# A minibinder for a Rhodococcus anti-anti-sigma factor

The starting design is a 63-residue minibinder that lays one helix and the edge of a small sheet against its target, an anti-anti-sigma factor from Rhodococcus. The structures and binding effects described here may be plausible, but all are computed rather than measured.

Target sequence: MTATENIAVRTLPMRAGPPGAATRWAAGAQFCAQQISSALVRVGVGGEIDVRNAAALSEYSCTQLRSSPRVILDLSEVGFFGTPGLTVFDELDEVTRQNSARWALVCGRPVERLLRAADPEQRIPKHFSLESAMRSLSHAA

Starting design: PPPAEDDEALAELIRLVSASSGPFFGYNADRDYYELRTPDGEVRFPTLEDALAYYRRYIRAAR

Modelled complex:
Amino acid sequence: MTATENIAVRTLPMRAGPPGAATRWAAGAQFCAQQISSALVRVGVGGEIDVRNAAALSEYSCTQLRSSPRVILDLSEVGFFGTPGLTVFDELDEVTRQNSARWALVCGRPVERLLRAADPEQRIPKHFSLESAMRSLSHAA
Amino acid sequence: PPPAEDDEALAELIRLVSASSGPFFGYNADRDYYELRTPDGEVRFPTLEDALAYYRRYIRAAR
């Protein structure tokens, strides 16, 4: 899409409507961003994460983290989580190294199973509820 | 929690699969099985040992 005005959701004029979850579809998965507070966005994911959509999820999530000081990546509803999805976590960490933003992960079974094996030093804290993830982000300022 | 041996087998499988750009591996929570997805299709395994053995043969044959 070549446009004189960008079509990206993050730059649309307010006349296009209020904020709220913007659903993105990416080959077997849907992503949505939900503003929880003025400084916290939840990225919800449904469906399957695999090679077809891992990069799209990474870009979607990182975009939110560049625009909000805190993001929760909520994968608790993901029914299949493939190994390409593990790269999303590294890319979110890279954003936090570039600014003062922070993120937290809510797991479901597929994510927990893979991450426990792939991250044995537990570098990425695993939460199993939105509430737990929210508490983790409120401590560090 | 699952036995530590299962974690080691899964970690090895993740490492091997991640070294390739085509195939990938995951866990299907609704059906409680491991699944390898390749350009040729999907293969499902009830155990990690089966998945690991299959994938080692797969990468040898794919070369």

The binder's first strand and the following loop run along target residues Gly79 to Pro84, making backbone hydrogen bonds. Its first helix rests on target Thr83 and on the helix bearing Arg113, Arg116, Ala117 and Ala118. Its second strand reaches target Phe80, Arg113 and a charged patch around Asp50. Each step edits the working design, the best one so far.

## The first helix and first strand

Step 1 puts alanine in place of Val17, valine in place of Ser18 and isoleucine in place of Gly26. Val17 and Ser18 graze target Thr83, while Gly26 lies just against target Phe80, Phe81, Gly82 and Leu114. The variant scores below the starting design and cannot be placed reliably on the target. A branched side chain at position 26 may crowd the meeting strands, although the three edits are not separated here.

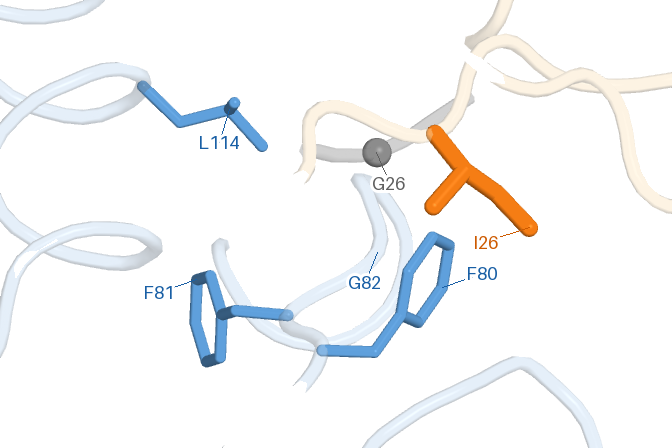
Isoleucine (orange) in place of Gly26 (gray), overlaid on the earlier pose, with target Phe80, Phe81, Gly82 and Leu114 (blue). The close-ups each come from a single predicted structure, whose polar contacts are dashed; the description keeps to bonds found in a majority of the models.

Step 2 tries arginine alone in place of Ser18, at the fringe of target Thr83. Predicted binding is essentially unchanged, and the edit is not kept. Arg18 lies against target Leu86 and forms a salt bridge with Asp90, while binder Tyr27 gains a backbone hydrogen bond with target Phe81. The cost of ordering and desolvating a long, charged side chain may offset these gains.

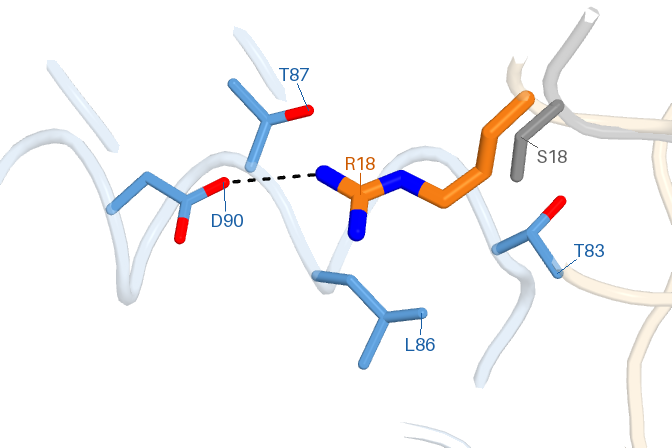
Arginine in place of Ser18, with target Thr83, Leu86, Thr87 and Asp90.

Step 3 puts glutamate in place of both Phe25 and Ala29, and glutamine in place of Arg37. The backbones of Phe25 and Ala29 bond to target Thr83 and Gly79 respectively, and Arg37 pairs with target Glu48 and Asp50. The result is a poorer predicted binder, with no dependable pose. The new carboxylates may be costly so near backbone bonds that benefit from being shielded from water.

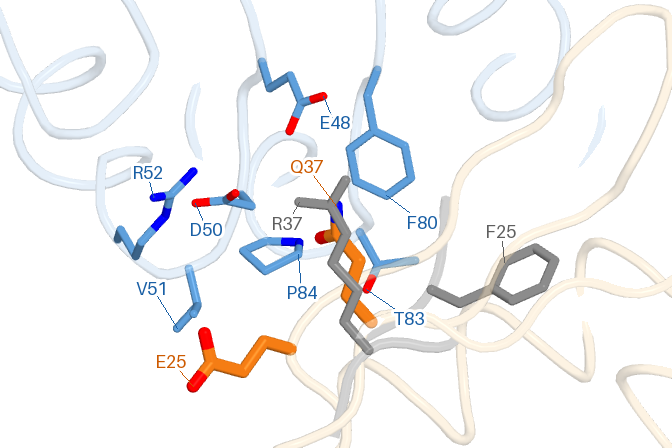
Glutamate in place of Phe25 and glutamine in place of Arg37, overlaid on the earlier pose, with target Glu48, Asp50, Phe80 and Thr83.

Step 4 puts tyrosine in place of Phe24, valine in place of Phe25 and phenylalanine in place of Tyr27. Phe24 rests on target Asp50, Val51, Phe80 and Pro84, Phe25 bonds to target Thr83, and Tyr27 lies against target Pro110 and Arg113. The variant scores far above the start and becomes the working design. Those contacts persist, and Phe27 adds a backbone bond with target Phe81. That bond also appears in step 2 without benefit, so it is unlikely to be the whole explanation. Valine's preference for strands and a less polar ring at position 27 may both contribute.

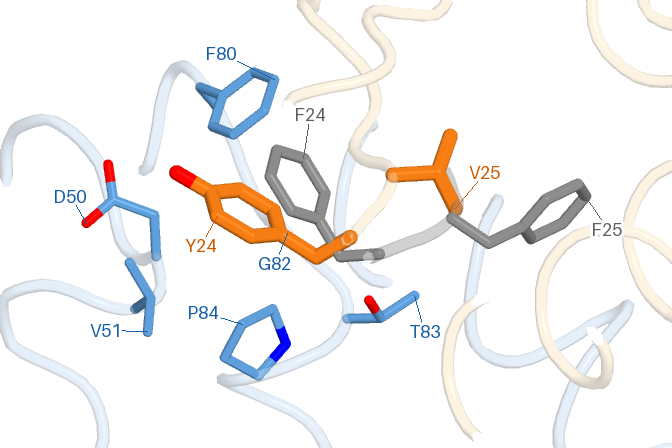
Tyrosine in place of Phe24 and valine in place of Phe25, with target Asp50, Val51, Phe80, Thr83 and Pro84.

## Around target Phe80

Step 5 tries serine in place of Asn28, which brushes target Gly79 and Phe80. Predicted binding is reduced. Serine keeps those light contacts and adds one with target Pro110, while binder Ala29 settles against target Gly79. The contacts do not explain the loss.

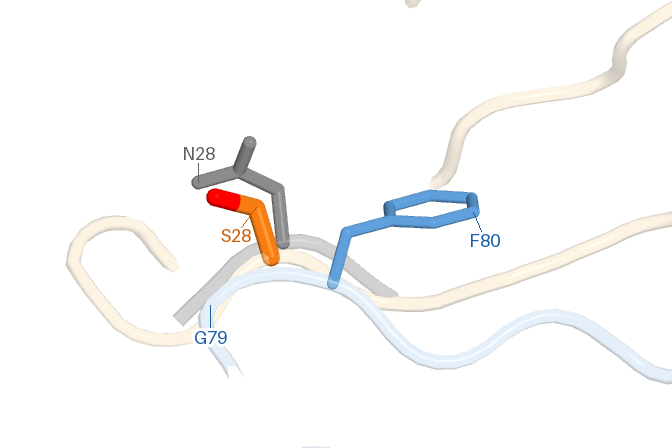
Serine in place of Asn28, with target Gly79 and Phe80.

Step 6 places phenylalanine in place of Glu35, which lies against target Phe80. This variant is inferior by the score. The new ring finds no lasting partner on the target. Despite some added packing elsewhere, binder Leu10 loses target Arg113 and Leu114, and binder Ala29 loses a hydrogen bond to target Arg109, suggesting an unfavorable shift in how the binder sits.

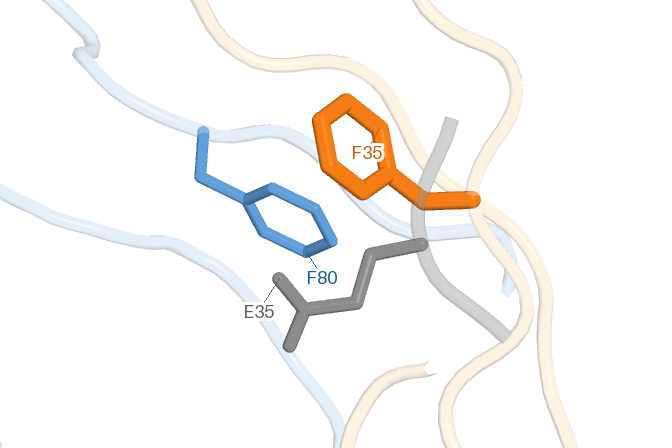
Phenylalanine in place of Glu35, with target Phe80.

Step 7 puts threonine in place of Arg37, which touches target Phe80 and forms salt bridges with Glu48 and Asp50, close to the target's Arg52. Predicted binding is improved, and Thr37 is carried forward. It makes no steady contact, and binder Tyr24 loses its contact with target Phe80. Relief of repulsion from Arg52, together with threonine's suitability for a strand, may outweigh the lost salt bridges. Glutamine also removes this charge in step 3, where the accompanying edits could mask a benefit.

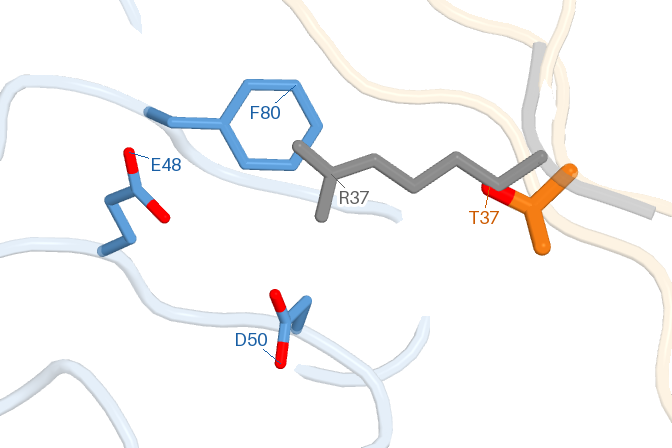
Threonine in place of Arg37, with target Glu48, Asp50 and Phe80.

## The helix face and its surroundings

Step 8 tries aspartate in place of Leu10, which nestles against target Arg113, Leu114 and Ala117. The variant scores far below the working design, and its pose is uncertain. Despite the nearby arginine, this site probably needs nonpolar bulk, and a short carboxylate would be expensive to bury there.

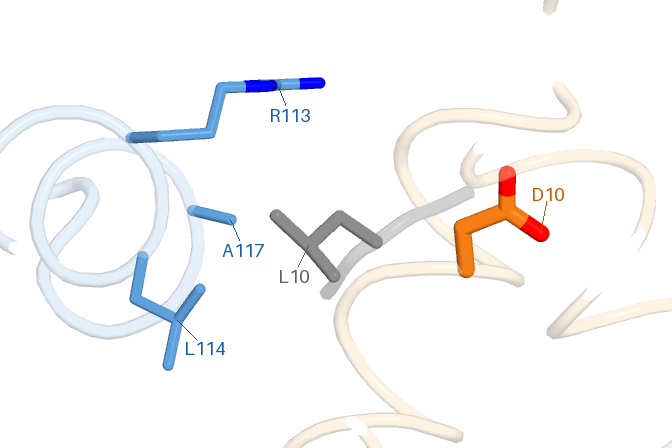
Aspartate in place of Leu10, overlaid on the earlier pose, with target Arg113, Leu114 and Ala117.

Step 9 combines phenylalanine in place of Ile14, isoleucine in place of Tyr24 and threonine in place of Asp30. Ile14 touches target Thr83 and Ala118, Tyr24 covers target Asp50, Val51 and Pro84, and Asp30 skims target Gly79. Predicted binding is greatly reduced, and no reliable complex emerges. Reshaping two packing residues at once may spoil the fit, but no single edit can be blamed.

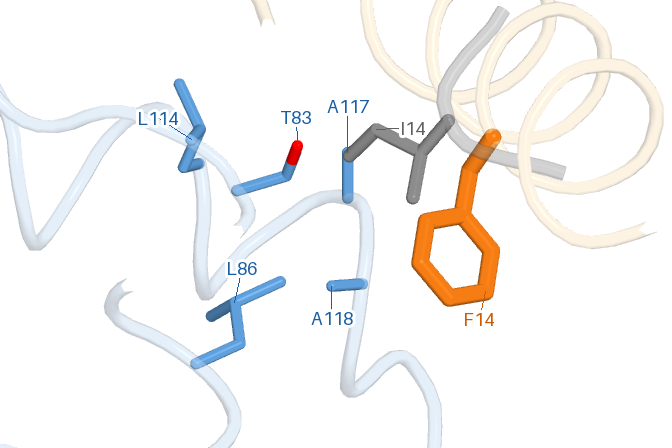
Phenylalanine in place of Ile14, overlaid on the earlier pose, with target Thr83, Leu86, Leu114, Ala117 and Ala118.

Step 10 puts tyrosine in place of Asp6, asparagine in place of Asp32 and glutamate in place of Tyr34. Asp6 just reaches target Arg113, Tyr34 hydrogen-bonds to it, and Asp32 pairs with target Arg109. This is a much poorer predicted binder. Glu34 forms a salt bridge with Arg113, but Asn32 only grazes Arg109, Tyr6 finds no steady partner, and binder Leu10 loses target Arg113 and Leu114. The new charge pair apparently fails to repay the lost pair and the disturbed packing.

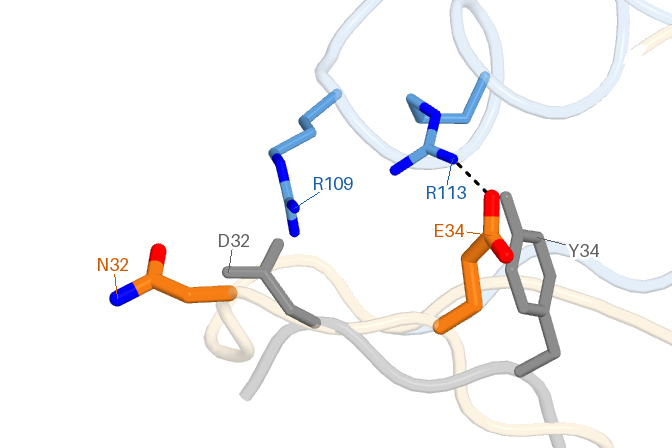
Glutamate in place of Tyr34 and asparagine in place of Asp32, with target Arg109 and Arg113 and the old binder overlaid on the new pose.

## The margins of the interface

Step 11 puts threonine in place of Pro2, valine in place of Pro23 and alanine in place of Leu48. Both prolines sit in loops without steady target contact, and Leu48, in the second helix, brushes target Arg113. The variant is far superior by the score and becomes the working design. None of the new residues holds a contact with the target. Binder Asp6 gains a salt bridge with target Arg113, while binder Tyr24 loses target Asp50. The benefit is probably indirect, perhaps through a change in how the helix and sheet settle.

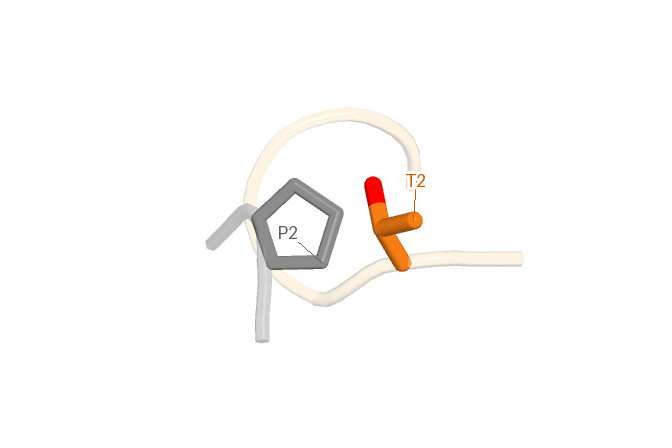
Threonine in place of Pro2, with the old binder overlaid on the new pose and no target residue near enough to draw.

Step 12 tries alanine alone in place of Val17, which now rests on target Thr83. The variant scores about level with the working design, so valine stays. Alanine gives up the contact, which suggests that it contributes little.

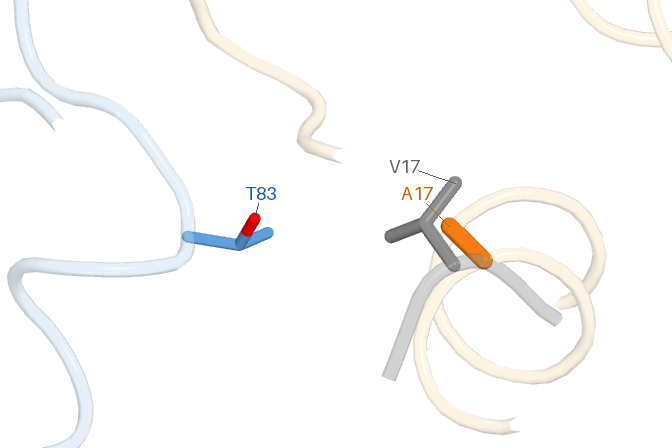
Alanine in place of Val17, with target Thr83.

## Between target Thr83 and Arg113

Step 13 puts glutamate in place of Tyr24, aspartate in place of Val25 and valine in place of Phe27. Tyr24 touches target Val51 and Pro84, Val25 bonds to target Thr83, and Phe27 bonds to target Phe81 while covering Pro110 and Arg113. Predicted binding is sharply reduced, with no trustworthy pose. Losing both rings while adding charges probably strips the strand of its nonpolar support.

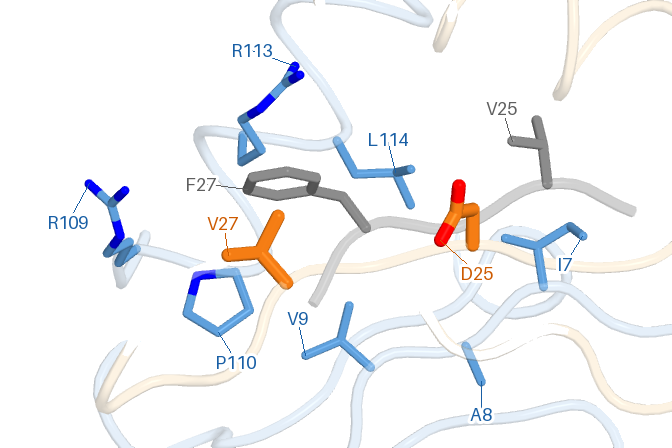
Valine in place of Phe27 and aspartate in place of Val25, with target residues including Arg109, Pro110, Arg113 and Leu114.

Step 14 brings valine in place of Leu10, methionine in place of Ile14 and glutamine in place of Tyr34. Leu10 meets target Arg113 and Ala117, Ile14 meets target Thr83 and Ala118, and Tyr34 both leans on and bonds to Arg113. The variant scores far below the working design. Met14 adds contact with target Leu114, but neither Val10 nor Gln34 holds Arg113, and binder Ala29 loses target Arg109. The smaller side chains at positions 10 and 34 likely leave Arg113 poorly enclosed.

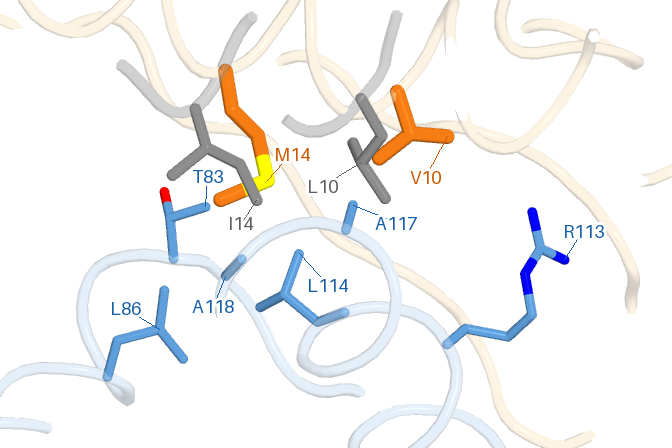
Methionine in place of Ile14 and valine in place of Leu10, with target Thr83, Arg113, Leu114, Ala117 and Ala118.

Step 15 puts tyrosine in place of Asp6, methionine in place of Val25 and glutamine in place of Phe27. Asp6 pairs with target Arg113, and the two strand residues bond to target Thr83 and Phe81. The variant is far inferior by the score. The backbone bonds survive, but Arg113 loses its salt bridges with binder Asp6 and Asp7, its packing with Leu10 and its bond with Tyr34, while gaining binder Asp32 as a partner. Disruption of this network is a plausible cause.

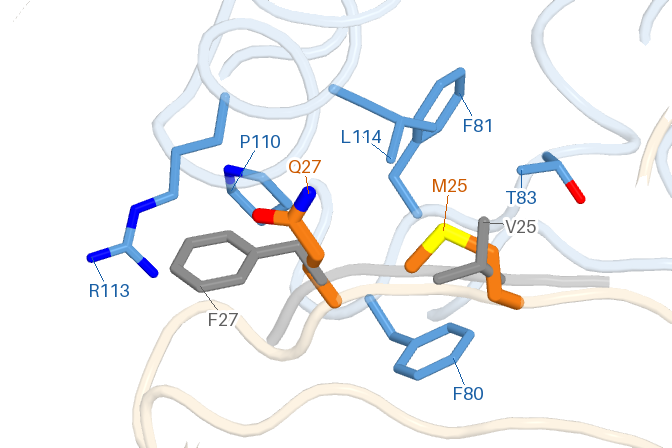
Glutamine in place of Phe27 and methionine in place of Val25, with target Phe81, Thr83, Pro110, Arg113 and Leu114.

## The rim of the site

Step 16 tries phenylalanine in place of Ser18, which now has no lasting target contact. Predicted binding is about the same, and serine stays. The ring lies on target Thr83 and Leu86, and binder Glu35 gains a salt bridge with target Arg10. As with arginine earlier, extra contact from this position seems to add little.

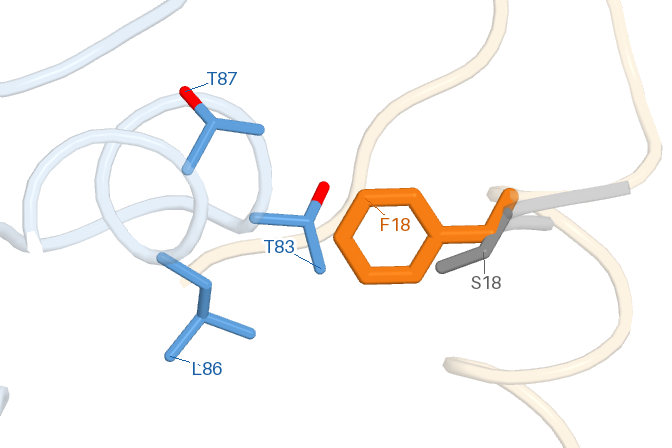
Phenylalanine in place of Ser18, with target Thr83, Leu86 and Thr87.

Step 17 puts glutamate in place of Asp6, leucine in place of Ala29 and aspartate in place of Glu35. Asp6 pairs with target Arg113, Ala29 hydrogen-bonds to target Gly79 and Arg109, and Glu35 touches target Phe80. The result is a poorer predicted binder. Glu6 trades the salt bridge for a backbone hydrogen bond, Leu29 adds packing but loses the bond to Arg109, and Asp35 still touches Phe80. The lost polar interactions may account for the decline.

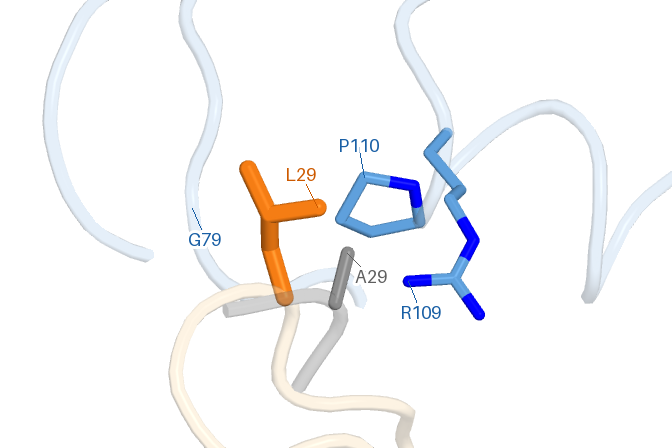
Leucine in place of Ala29, with target Gly79, Arg109 and Pro110.

## The whole interface

The best design is the one from step 11, which scores far above the start and has a confidently predicted interface. It carries Tyr24, Val25 and Phe27 from step 4, Thr37 from step 7, and Thr2, Val23 and Ala48 from step 11.

Final design: PTPAEDDEALAELIRLVSASSGVYVGFNADRDYYELTTPDGEVRFPTAEDALAYYRRYIRAAR

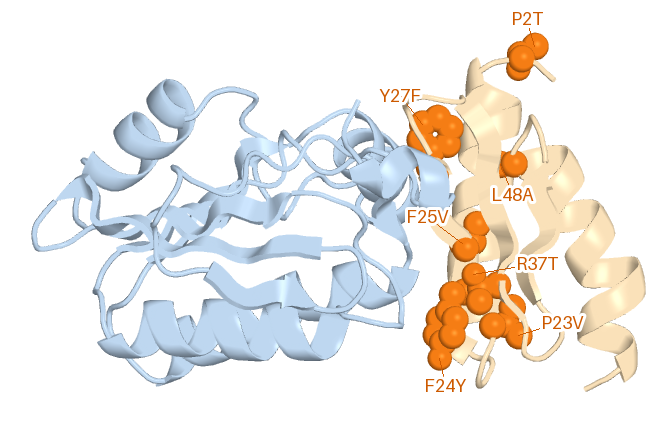
The final complex, with the target pale blue, the binder pale orange and side chains that differ from the start as orange spheres.

The predictions favor a binder whose backbone at positions 25, 27 and 29 bonds to target Thr83, Phe81 and Gly79, supported by aromatic rings at 24 and 27 and valine at 25. They favor nonpolar helix residues, leucine at 10 and probably isoleucine at 14. Target Arg113 is best enclosed by binder Leu10, Phe27 and Tyr34, with Asp6 and Asp7 meeting its charge, while binder Asp32 pairs with target Arg109. On the binder's sheet, Asn28 and Glu35 are worth retaining, and threonine is preferred to arginine at 37. Thr2, Val23 and Ala48 are favored as a group, despite lying outside the contact surface.

The predictions disfavor aspartate at binder position 10 and, on the evidence of combined edits, acidic residues on the first strand, bulk at 26 and loss of the ring at 34. Added contacts at position 18 bring no predicted gain.